Client: Which surface of the target does the binder cover?

Consultant: A long, largely nonpolar stripe along two helices of a histidine kinase from the Bacteroidota/Chlorobiota group, with polar and charged residues on its flank. The binder lays its first and third helices against it. All structures here, and all verdicts on binding, are computed rather than measured.

Client: The target sequence is: MTEFEEFETEDDLHEAVSSVYHDLNNPLSIIAGNAQFLLELSQEKDLDEQFASSAQDIQEASQRMSESLQRLTRLKDHLEDQQ

The starting binder is: SRFLEKLYLAFARPFRAMLKLLERIVKYVGDDDLEDQMDDLIDQFDGLARELIRVIRDPRMSDDEKIRRLRRIIRRFMELLRIVNRIIDEIEAR

In silico complex, binder last:
Amino acid sequence: MTEFEEFETEDDLHEAVSSVYHDLNNPLSIIAGNAQFLLELSQEKDLDEQFASSAQDIQEASQRMSESLQRLTRLKDHLEDQQ
Amino acid sequence: SRFLEKLYLAFARPFRAMLKLLERIVKYVGDDDLEDQMDDLIDQFDGLARELIRVIRDPRMSDDEKIRRLRRIIRRFMELLRIVNRIIDEIEAR
């Protein structure tokens, strides 16, 4: 067994998943909040529809990535059930 | 406009980190077909991320065209998320 194979143990995966989840939620929340701000600004200033739609798109994409990330955090539980 | 562009560029970093995490899970599972799907997904992401940078940095592209291109790119990122979810589905089905 090599050092790289030991790195891929179930305990290593759980720790990696938890760390990545925490590190990614903050930037995703910031992106989503700023996208919402741009959307609100575009409505207040009656800005171009393409600009507003692009802000809405990045907000939606951020939400979808957060949902996929949450699914990844639960995969450890599923892998344990595979025993 | 520049703020919007920065948000789109900032999106790619957490996406890549998520793909690295999924790749580690796929390698732990050890299924050759899932590893092939994961490699293809990473290749698609790399190509899309390069296109994103090119669009943002193009000095000759109008702001209107940049916005249209950014919208197509983010929709492609959402298609890649569907692939991510499909790989997760396959792992959960085992």

Binder L4, in helix 1, rests on target L38, F51 and S54. Should I prioritize L4→F?

Consultant: No, predicted binding falls. The ring keeps those partners and adds target A55, but binder F11 loses target I58, and binder I67 loses target F51. The extra bulk probably disturbs nearby packing.

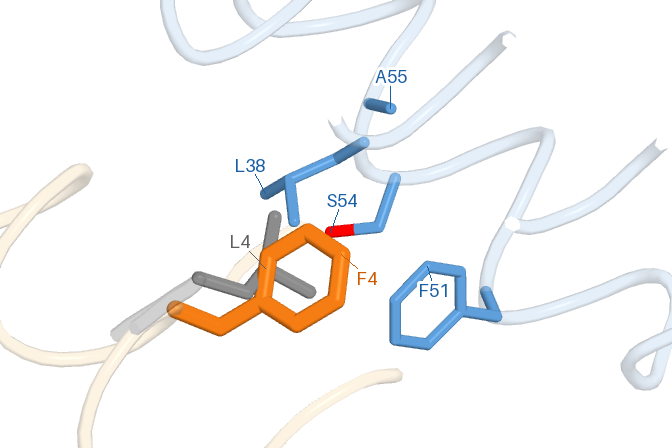
L4→F beside target L38, F51, S54 and A55, with the old side chain gray, the new one orange and the target's residues blue. Each close-up shows one of several predicted models, with close polar atoms joined by dashes; the discussion ignores those that don't recur across predictions.

Client: Binder R24, also in helix 1, lies against target F7. How would you characterise R24→K?

Consultant: Predicted binding is about unchanged. Lysine keeps the charge and only grazes target E6, F7 and L13, suggesting a peripheral position.

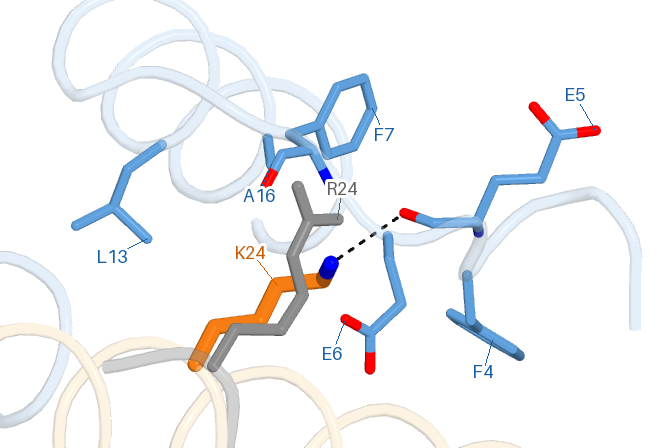
R24→K with target E6, F7 and L13.

Client: Binder E92, late in helix 3, forms a salt bridge with target R71, touches L75 and makes a backbone hydrogen bond to H78. Does binding drop with E92→K?

Consultant: Yes, it is predicted to drop sharply. Lysine retains the contacts with target L75 and H78, but the salt bridge goes, as does binder I91's hydrogen bond to H78. Putting a positive charge beside the target's arginine likely turns attraction into repulsion.

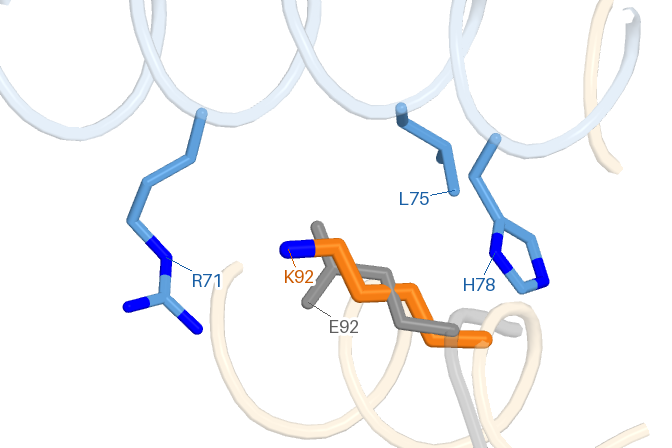
E92→K with target R71, L75 and H78.

Client: Binder A10, in helix 1, touches target I31. Is A10→D worth prioritizing?

Consultant: Not particularly; expected binding stays level. Aspartate still meets target I31, perhaps keeping its charge toward solvent. Farther off, binder R75 loses its salt bridge to target D57 without an evident penalty.

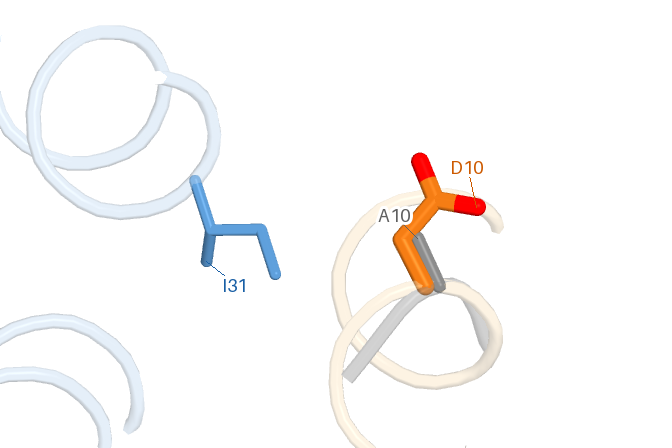
A10→D next to target I31.

Client: Binder P14 sits within helix 1, against target L28 and M65. What is the outcome of P14→L?

Consultant: Improved binding, in the prediction. Leucine keeps both partners and reaches target P27 and I31, while binder Y8 gains a hydrogen bond to target S54. It probably fills this nonpolar patch better and, unlike proline, supplies the backbone hydrogen bond a helix needs. This variant becomes the running best.

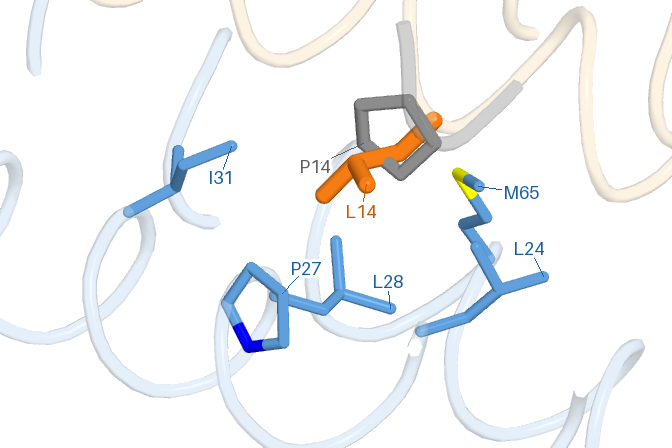
P14→L among target L24, P27, L28, I31 and M65.

Client: In that design, binder Y28, in helix 1, contacts target L13 and L79 and hydrogen-bonds to Q83. Does Y28→W lower binding?

Consultant: No, computed binding holds steady. Tryptophan covers the same leucines without the hydrogen bond, so the ring seems to matter more than the hydroxyl. Tyrosine stays.

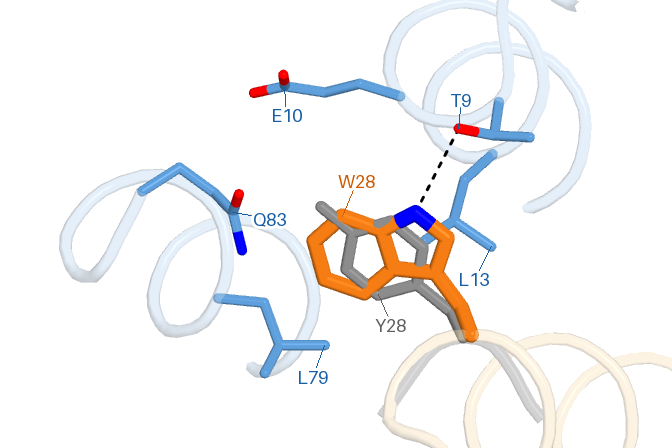
Y28→W with target L13, L79 and Q83.

Client: Binder R24 now only brushes target A16. Should R24→H be a priority?

Consultant: There is no particular reason, as predicted binding hardly moves. Histidine just skims target L13. As with lysine, little appears to depend on this side chain.

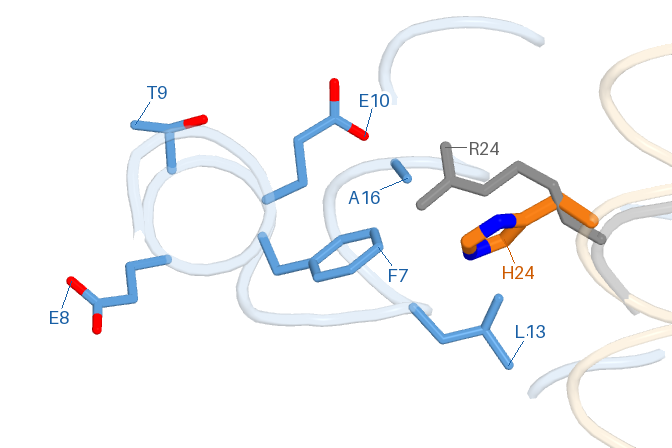
R24→H near target L13 and A16.

Client: Binder R94, at the chain's end, has no lasting target contact in the running best. Characterise R94→E.

Consultant: Essentially unchanged binding is expected. Glutamate only glances off target H78 and Q82, probably too loosely for the charge reversal to count.

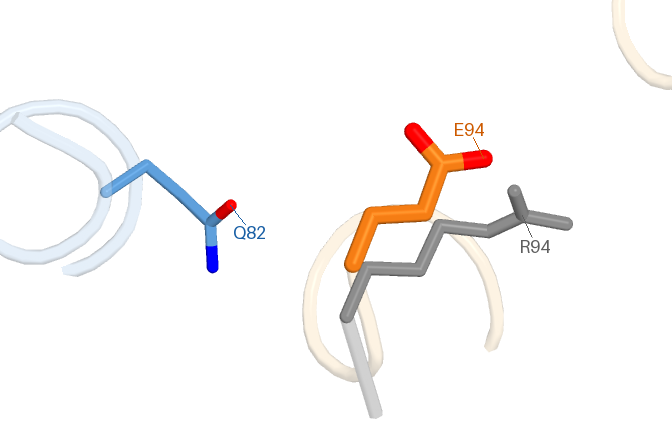
R94→E near target Q82.

Client: Binder D64, in helix 3, lies close to another negative charge, target D48. Does binding fall with D64→G?

Consultant: No, it stays about the same in the model. Glycine removes the like-charge pairing and makes no stable contact. Either the repulsion is mild, or glycine's poor fit to helices offsets the relief.

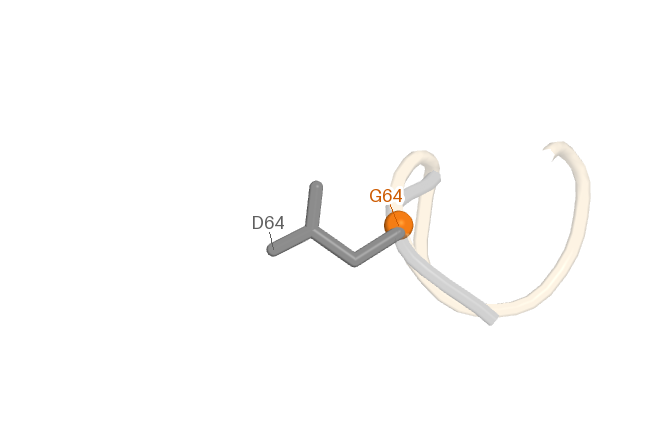
D64→G, with no target residue close enough to be drawn.

Client: Binder V29, in helix 1, touches target L79. Should I prioritize V29→L?

Consultant: Yes, predicted binding rises. Leucine meets the same residue, and binder F11, M18 and L21 gain contacts with target L28, L69 and A16 respectively, though binder Y28 loses its hydrogen bond. The longer, more helix-friendly side chain may seat the whole helix better. The running best now carries L14 and L29.

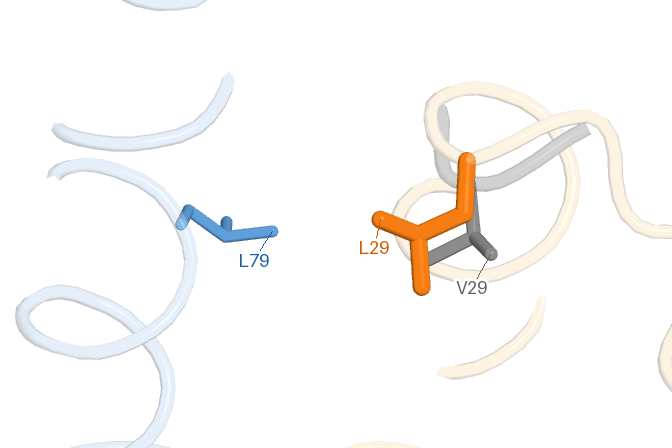
V29→L against target L79.

Client: Binder N85, in helix 3, hydrogen-bonds to target S68. How does N85→D come out?

Consultant: With predicted binding about unchanged. Aspartate keeps that bond and adds a salt bridge and a backbone hydrogen bond with target R71. Binder D89 and E92 already pair with that arginine, so another acid may add little.

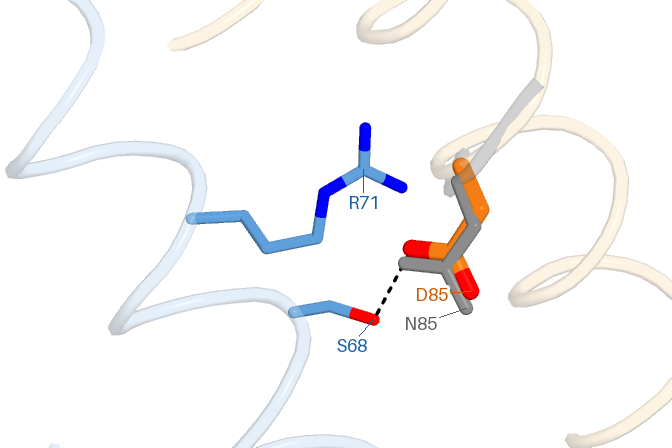
N85→D with target S68 and R71.

Client: Binder R75, in helix 3, forms a salt bridge with target D57. Judge R75→H: does binding drop?

Consultant: No, it is predicted to hold. Histidine lies against target D57 and hydrogen-bonds to it, which apparently suffices, perhaps because binder R71 also supplies a salt bridge there.

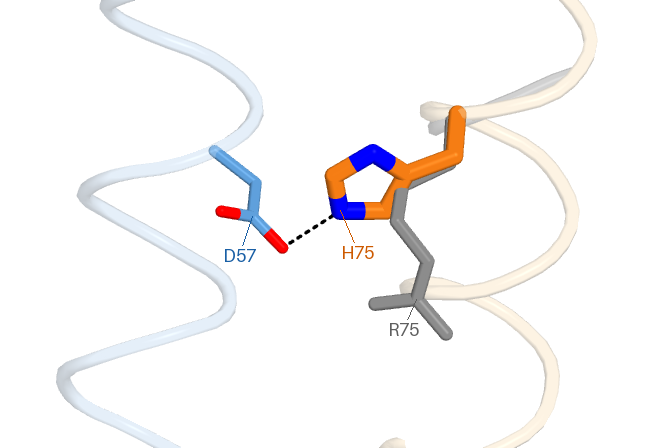
R75→H beside target D57.

Client: Binder L14 currently rests on target P27 and L28. Would you prioritize L14→P?

Consultant: No, modelled binding falls. Proline touches target L28 and M65 but misses P27, and binder Y8, F11 and M18 give up contacts with target S54, L28 and L69 respectively. This agrees with the earlier replacement here: leucine seems to support packing along the helix.

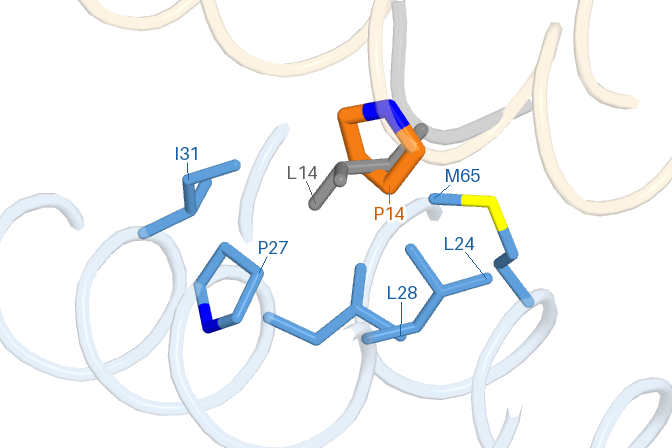
L14→P among target L24, P27, L28, I31 and M65.

Client: Binder I88, in helix 3, nestles against target R71, L72 and L75. Characterise the outcome of I88→W.

Consultant: Impaired binding is predicted. Tryptophan keeps target R71 and L72 but loses L75. Despite some gains elsewhere, binder F11, F15 and L22 also lose contacts, suggesting the ring is too large and shifts the neighbouring helix.

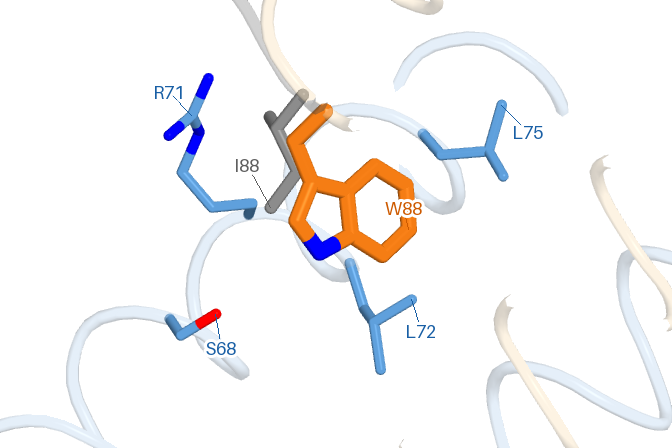
I88→W with target S68, R71, L72 and L75.

Client: Binder N85 still has its hydrogen bond to target S68. Does N85→S reduce binding?

Consultant: No, computed binding holds steady. Serine hydrogen-bonds to target R71 instead, so a small polar residue seems able to use either partner.

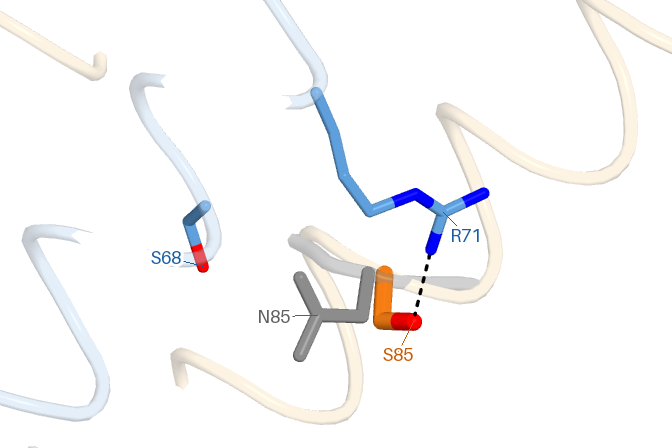
N85→S with target S68 and R71.

Client: Starting again from that asparagine bonded to target S68, should I prioritize N85→K?

Consultant: No, expected binding falls. Lysine loses the hydrogen bond and scarcely reaches target R71, while binder F11 and L29 lose contacts with target L28 and L79 respectively. Since asparagine, aspartate and serine are all tolerated, lysine's length and positive charge are the likely trouble.

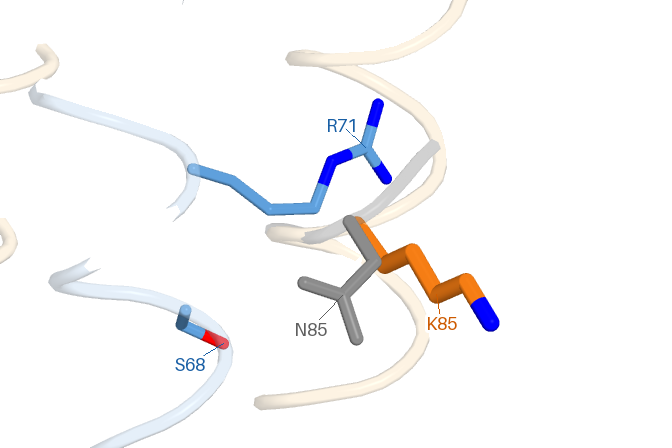
N85→K with target S68 and R71.

Client: Which design is best overall?

Consultant: The one carrying only P14→L and V29→L. It is predicted to bind better than the start, and its interface is modelled with confidence.

Its sequence is: SRFLEKLYLAFARLFRAMLKLLERIVKYLGDDDLEDQMDDLIDQFDGLARELIRVIRDPRMSDDEKIRRLRRIIRRFMELLRIVNRIIDEIEAR

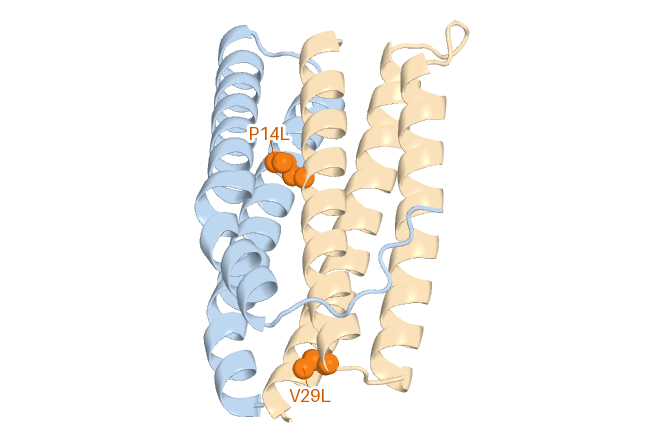
The final complex, with the target pale blue, the binder pale orange and the side chains that differ from the start as orange spheres.

Client: What does this target want from a binder?

Consultant: The predictions favor well-fitted nonpolar side chains along the stripe: leucine at binder 14 against target P27 and L28, and at 29 against target L79, with leucine at 4, isoleucine at 88 and tyrosine or tryptophan at 28. Binder F11, M18, L21, I74 and M78 also line the modelled interface, though no variant tests them.

On the polar flank, they favor glutamate at binder 92 facing target R71, a short polar or acidic residue at 85, and arginine or histidine at 75 facing target D57. Binder positions 10, 24, 64 and 94 tolerate the replacements tried. The predictions argue against proline at 14, bulky rings at 4 and 88, and lysine near target R71, at binder 85 and especially 92.